# Design review of a minibinder against a Sphingomonas spore coat protein U domain

A tyrosine near the target's C-terminus marks the binding site, offering its backbone for hydrogen bonding and its ring to nonpolar side chains. The target is a spore coat protein U domain-containing protein from Sphingomonas, possibly a single domain of it, and the binder is a 65-residue minibinder. Every complex here is modeled, and every outcome is a prediction rather than a measurement.

Target sequence: MYRIAKVALGAVLLASGTMASAQRVRITNLTDVNFGTINNLAADAINSQSVCVWANGSGSDYSITATGSGPGGSFSLMNGSWQLPYQVRWNSQPGQTNGTLLSAGTPITNQVTNAQNQTCGNGPPTTASLIVVLPSASLSSATAGSYSGTLTLIVAPE

Starting binder sequence: SPLEIEVEPEELENGRFRPRVRVRQDGKEEEVKVTPPKDPNIFSYEYDGKILLLVQLKLRLKIKL

Structure prediction before any mutation:
Amino acid sequence: MYRIAKVALGAVLLASGTMASAQRVRITNLTDVNFGTINNLAADAINSQSVCVWANGSGSDYSITATGSGPGGSFSLMNGSWQLPYQVRWNSQPGQTNGTLLSAGTPITNQVTNAQNQTCGNGPPTTASLIVVLPSASLSSATAGSYSGTLTLIVAPE
Amino acid sequence: SPLEIEVEPEELENGRFRPRVRVRQDGKEEEVKVTPPKDPNIFSYEYDGKILLLVQLKLRLKIKL
Repeated sequence: MYRIAKVALGAVLLASGTMASAQRVRITNLTDVNFGTINNLAADAINSQSVCVWANGSGSDYSITATGSGPGGSFSLMNGSWQLPYQVRWNSQPGQTNGTLLSAGTPITNQVTNAQNQTCGNGPPTTASLIVVLPSASLSSATAGSYSGTLTLIVAPE
Repeated sequence: SPLEIEVEPEELENGRFRPRVRVRQDGKEEEVKVTPPKDPNIFSYEYDGKILLLVQLKLRLKIKL
């Protein structure tokens, strides 16, 4: 079961230069996350990837929401019925290993991109960081075995 | 009224998930059609003059002992 945070789509009617076409976003340069075999259970395991987010709206703003595939859409990886909670962070700058902590289903807004085109082929090659953390508390408490899940990102123009 | 967006994973035959998206506003709820592009991990839909993207990533790890 997912909880999806409210998306504020209205309110401001003063957007200069608004065209009849829909506002758009793109996100590229993403990969699946494979932590491999974790041998050190006493330390956080961190995967950070730099991604390209492009937005065509005035101000180049976007919102991002994340949900997992654990119970209730939670950020939990599953090994059968065993859960391994993880954290997701977002940073609107590339190359970061820290950022704003996301709550599953709750958007963060006012994220700004400096992408120069839809795939970052010109200008900065990446614009943001997606950070997935396996906390040591989760790792040290986990039943041995393989854990997996799906992280869903929702990117919306603002 | 605020627009509420609910995303629920739907498991496909190949073990992948696709998003099921429902929107709720002013007491009305509707499921919006998500049209996958050729990339199976990226979905888009249009609502209220905006095009939104949904991206799914697989996360994996193994713990020994």

The binder's fifth strand, from K50 to I63, forms most of the starting interface. Its backbone pairs with the target between G145 and V155, and also bonds to target Q23 and the stretch from D32 to I38. Each candidate is compared with the parent sequence, the best design up to that point, and a mutation is carried forward only where stated.

1. L3→T changes a loop residue near the binder's N-terminus, where leucine touches target L9 and shares a backbone hydrogen bond with target V7. Predicted affinity is about the same. Threonine makes no lasting contact with the target, which suggests that these peripheral interactions contribute little.

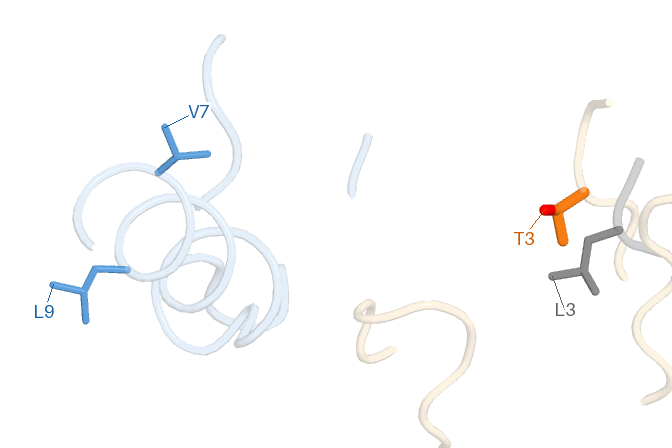
Close-up of L3→T, with the old side chain in gray, the new one in orange, and target V7 and L9 in blue. Throughout, dashed lines are the polar contacts of just the one model drawn; the discussion ignores those that don't recur across predictions.

2. D48→G removes an acidic side chain from the loop before the binder's fifth strand, where it has no consistent target partner. There is little change in predicted affinity. Glycine finds no partner either, and the backbone bond from binder G49 to target Q23 disappears, along with nearby contacts to target A22 and P157. This end of the interface appears to tolerate some loosening.

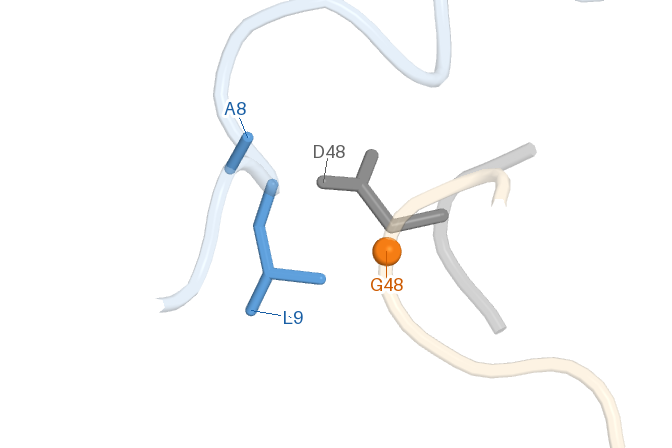
D48→G, shown with target A8 and L9.

3. D48→A replaces the same unengaged aspartate with a small side chain that permits less backbone freedom than glycine. Predicted affinity again holds level. Alanine stays unengaged, while binder G49 and K50 lose interactions with target Q23, and binder I51 with target R24. Taken together, the two substitutions suggest that the charge here is dispensable.

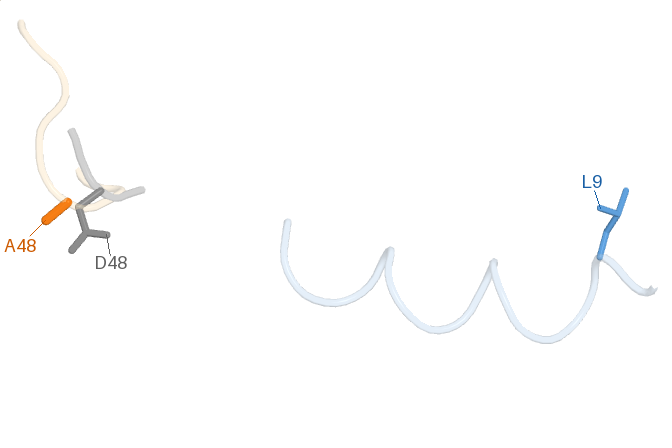
D48→A, shown with target L9.

4. L52→F puts an aromatic ring early in the binder's fifth strand, where leucine rests against target A156 and P157. Predicted affinity increases, and F52 enters the parent sequence. Phenylalanine lies against target I154 and A156, and its broad face probably covers this nonpolar patch better. The binder's first strand also adjusts, which may contribute: I5 gains contact with target T65 and a backbone bond to target G105, while binder V7 trades target I154 for T152.

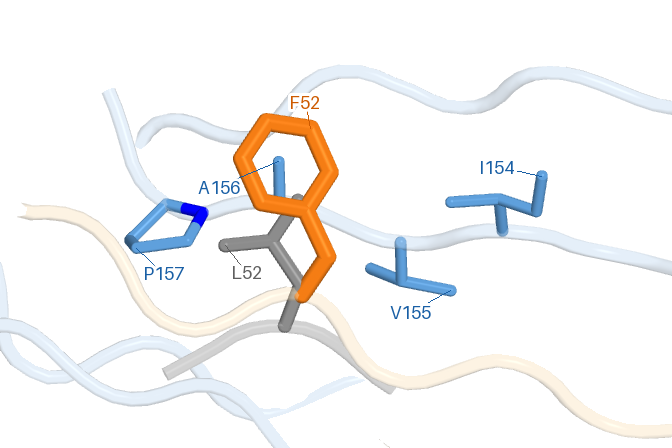
L52→F beside target I154, V155, A156 and P157.

5. R60→S shortens a fifth-strand residue whose backbone bonds to target V33 and F35. The candidate is roughly level with the parent sequence in predicted affinity. Serine keeps those bonds and adds a hydrogen bond to target N34, which may merely replace one that water would otherwise supply.

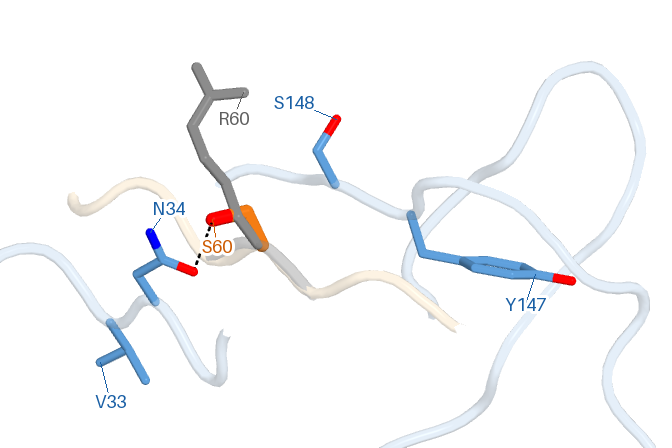
R60→S with target V33, N34, Y147 and S148.

6. L57→V places a smaller, beta-branched residue midway along the strand, where leucine touches target L30 and pairs with the backbone of target L151. Predicted affinity hardly moves. Valine preserves both interactions and also meets target D32, but binder Q56 loses its hydrogen bond and contact with target T152. The gains and losses may offset each other.

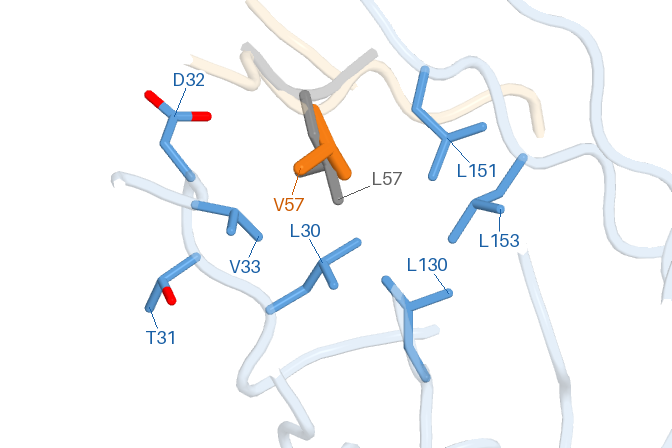
L57→V among target L30, D32, L130, L151 and L153.

7. R60→W introduces a large aromatic side chain where arginine is held by backbone bonds to target V33 and F35. No appreciable change in predicted affinity follows. Tryptophan retains the bonds and leans on target N34 and G36. Since arginine, serine and tryptophan fare alike, the position probably works mainly through its backbone.

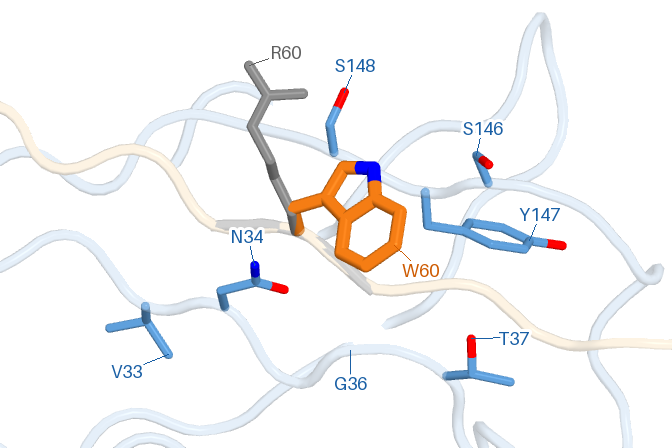
R60→W with target V33, N34, G36 and S148.

8. K64→S alters the binder's C-terminal loop, where lysine lies against target T37. Predicted affinity stays essentially unchanged. Serine exchanges that contact for a backbone bond to target I38, and binder I63 gains contact with target L84 and Y147. The tail seems to have several comparably favorable arrangements.

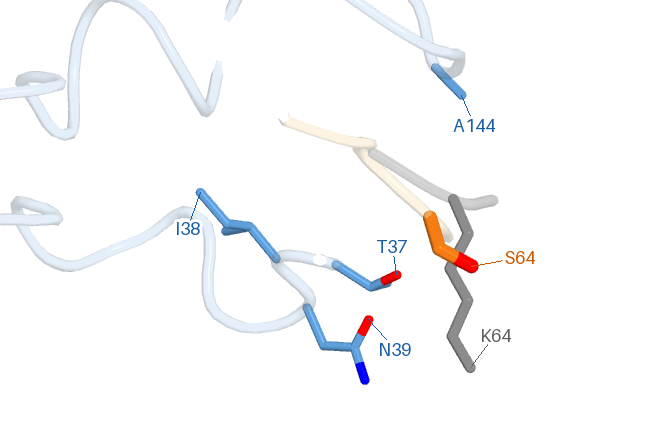
K64→S near target T37, I38, N39 and A144.

9. L57→I moves the branch point of the side chain that touches target L30, at the position paired with target L151. This leaves predicted affinity about where it was. Isoleucine keeps those interactions and adds side-chain contact with target T31 and L151. Modest aliphatic residues appear largely interchangeable here.

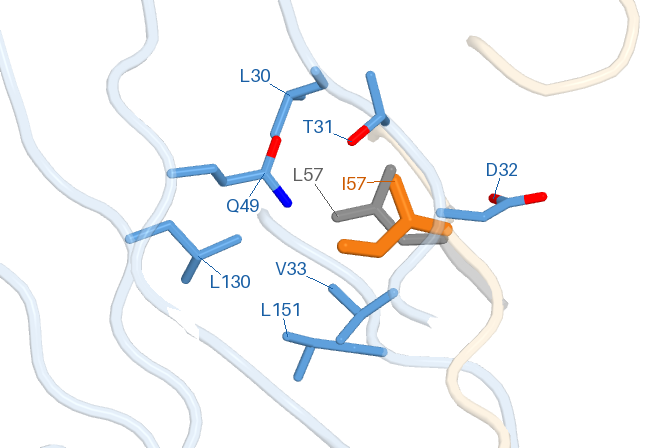
L57→I among target L30, T31, V33 and L151.

10. L61→V shrinks a fifth-strand residue that sits among target I38, L77, L84, L134 and Y147 and bonds to the tyrosine's backbone. Predicted affinity is little affected. Valine keeps the bond and touches target F35, I38 and L134. Binder I63 takes up contact with target L84 and Y147, possibly compensating for the shorter reach.

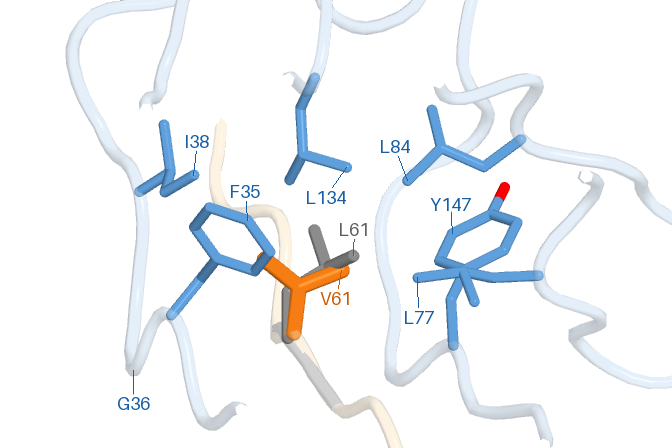
L61→V with target F35, I38, L77, L84, L134 and Y147.

11. V55→I adds a carbon to a strand residue that touches target L30 and pairs with the backbone of target L153. Candidate and parent sequence have similar predicted affinity. Isoleucine maintains both interactions and reaches target I27, so there seems to be room for the extra bulk but little reward for it.

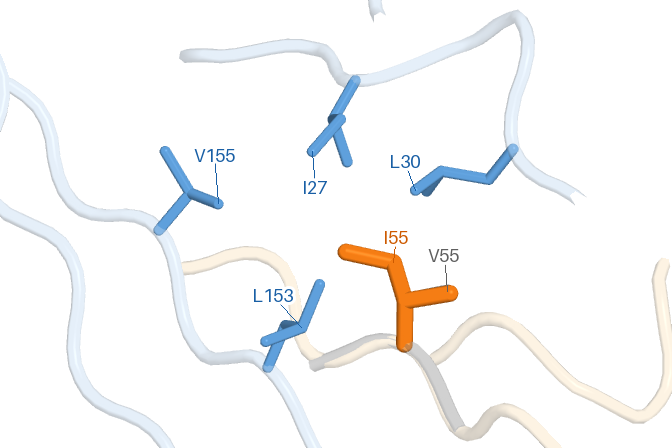
V55→I beside target I27, L30, L153 and V155.

12. L61→E puts a carboxylate in place of the leucine surrounded by target I38, L77, L84, L134 and Y147. Predicted affinity decreases sharply, and the parent sequence keeps L61. The binder cannot be placed reliably on the target, so no new contacts can be described. The likely cause is the cost of stripping water from a charge and burying it in a nonpolar pocket.

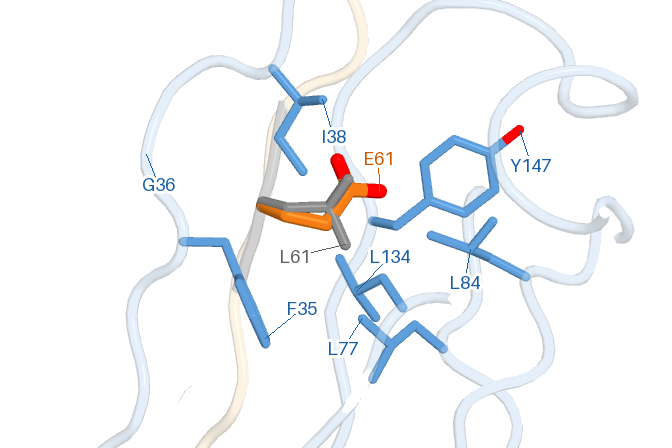
L61→E with target F35, I38, L77, L84, L134 and Y147.

13. L53→A trims a strand residue that lies against target V25 and R26 and bonds to the backbone of target V155. The result is an increase in predicted affinity, so A53 is carried forward. Alanine keeps the same partners. Elsewhere, binder N41 gains a hydrogen bond to target D32 and binder K50 and I51 engage target Q23, while the first strand releases target T65, T67 and G105. The smaller side chain may let the binder seat more comfortably, though its own contacts do not explain the gain.

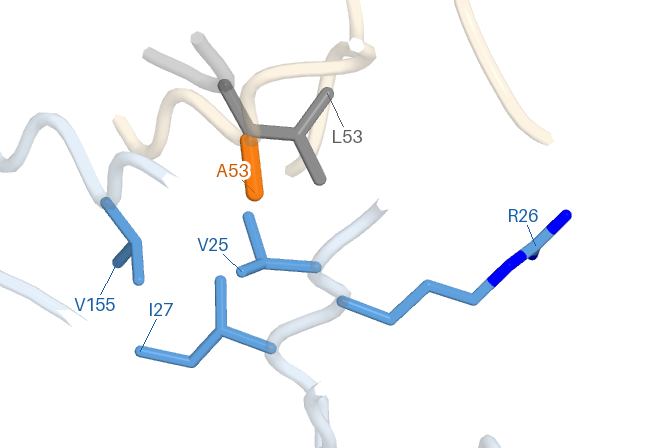
L53→A beside target V25, R26, I27 and V155.

14. L57→Y brings a phenol ring to a position where leucine now touches target T31 and still pairs with target L151. Predicted affinity decreases, and L57 stays. Tyrosine contacts target L30 through V33, as well as L130, L151 and L153, but the bond from binder N41 to target D32 is lost. Given that valine and isoleucine are tolerated in an earlier parent sequence, the ring may crowd the site or bury its hydroxyl unfavorably. Touching more of the target need not mean fitting it better.

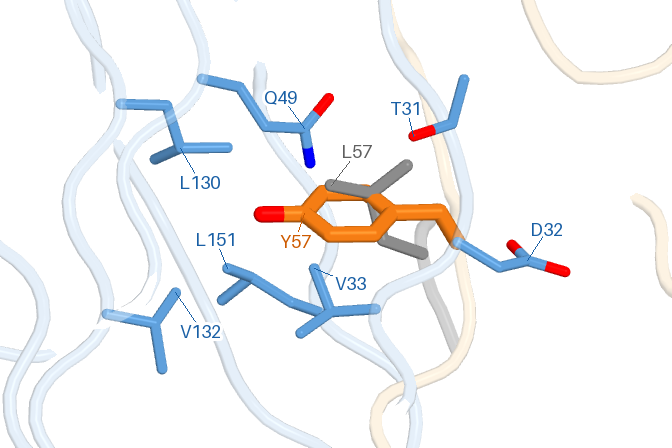
L57→Y among target T31, D32, V33, L130 and L151.

15. K58→R exchanges one basic residue for another on the strand, where lysine lies against target D32 and uses its backbone to bond to target D32 and V33. Predicted affinity remains much the same. Arginine reproduces these interactions, and binder V55 gains contact with target L153. The guanidinium group apparently offers no advantage over the amine.

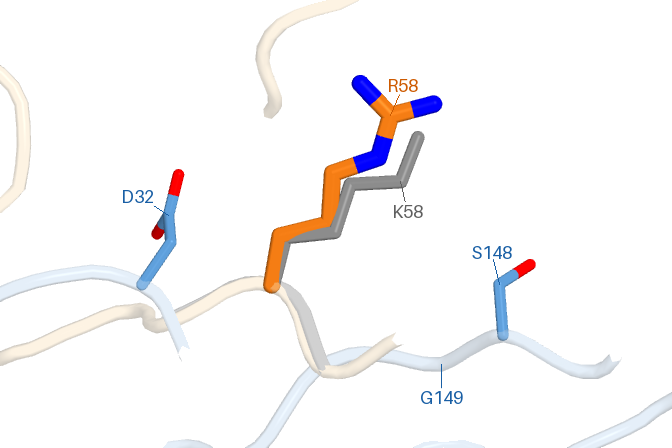
K58→R with target D32, S148 and G149.

16. L61→F enlarges the residue in the pocket formed by target I38, L77, L84, L134 and Y147. There is no clear shift in predicted affinity. Phenylalanine retains these neighbors and the backbone bond, and also reaches target F35 and L139. Alongside the valine and glutamate results, this suggests that nonpolar character matters more here than exact size.

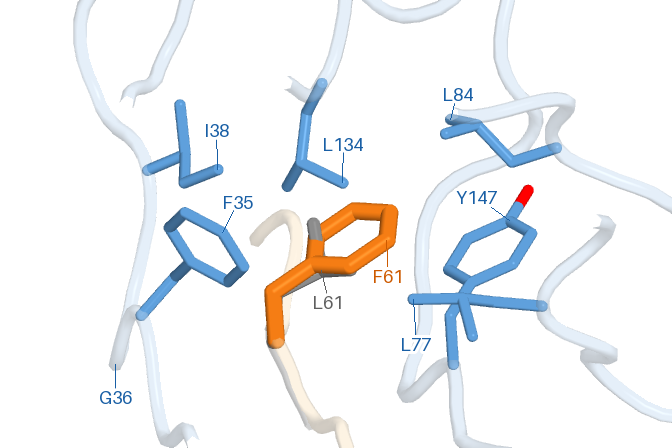
L61→F with target F35, I38, L77, L84, L134 and Y147.

17. P37→E places an acidic residue in a binder loop outside the fifth strand, where proline has no persistent contact with the target. Predicted affinity increases greatly, and E37 joins the parent sequence. Glutamate forms salt bridges with target R24 and R26, which probably outweigh the loss of contacts from binder K50 to target Q23 and from binder A53 to target V25. Removing proline may also free the loop. Unlike the pocket around binder position 61, this surface offers a carboxylate positive partners.

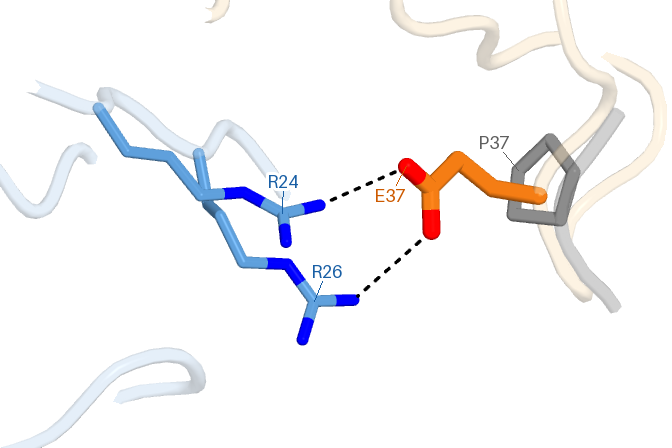
P37→E with target R24 and R26.

18. L65→K puts a charged side chain on the binder's last residue, where leucine touches target A144. Predicted affinity is nearly unchanged. Lysine contacts target L41 and A144 and hydrogen bonds to the backbone of target S140 and A142, while binder I63 gains nonpolar neighbors. At a chain end, such additions may only repay the cost of lost mobility and hydration.

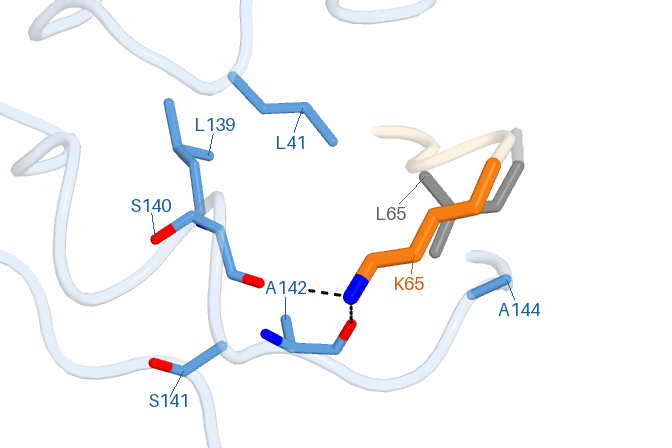
L65→K near target L41, S140, A142 and A144.

19. Q56→I replaces a polar strand residue that touches target T150 and hydrogen bonds to target T152. Predicted affinity increases, and I56 is kept. Isoleucine gives up the hydrogen bond but stays against target T150, where binder F17 now joins it. Binder V7 regains target I154 and binder K50 regains target Q23, while binder L54 loses target T152 and I154. A beta-branched side chain plausibly steadies the strand and suits the threonine's methyl group.

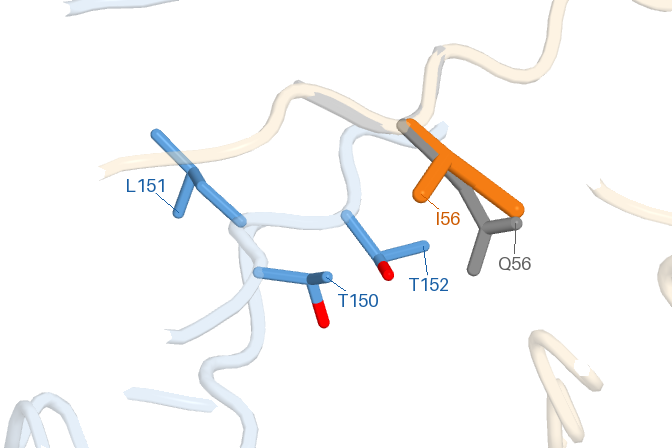
Q56→I beside target T150, L151 and T152.

The best design overall is candidate 19, which combines P37→E, L52→F, L53→A and Q56→I. Its predicted affinity is far higher than that of the starting binder, and its interface is modeled with confidence.

Final binder sequence: SPLEIEVEPEELENGRFRPRVRVRQDGKEEEVKVTPEKDPNIFSYEYDGKIFALVILKLRLKIKL

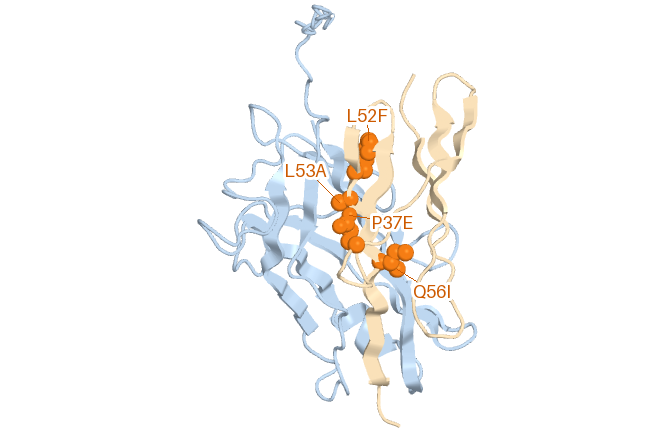
The whole final complex, with the target in pale blue, the binder in pale orange, and side chains that differ from the start as orange spheres.

For this target, the predictions favor a long binder strand that pairs with the backbone of target G145 to V155 and presents nonpolar side chains at alternating positions. Valine or isoleucine suits binder position 55, and leucine, valine or isoleucine suits 57. Position 61 accepts valine, leucine or phenylalanine in the pocket beside target Y147. Binder L59 and I63 continue this row, although no candidate tests them.

Around that core, the predictions favor an aromatic ring at binder position 52, a small residue at 53 and a beta-branched nonpolar residue at 56. The largest predicted gain comes from glutamate at binder position 37, facing target R24 and R26. Binder positions 3, 48, 58, 60, 64 and 65 tolerate the substitutions tried, with no clear benefit even where contacts are added. The changes to avoid, according to the predictions, are a bulky tyrosine at binder position 57 and, above all, a buried charge such as glutamate at 61.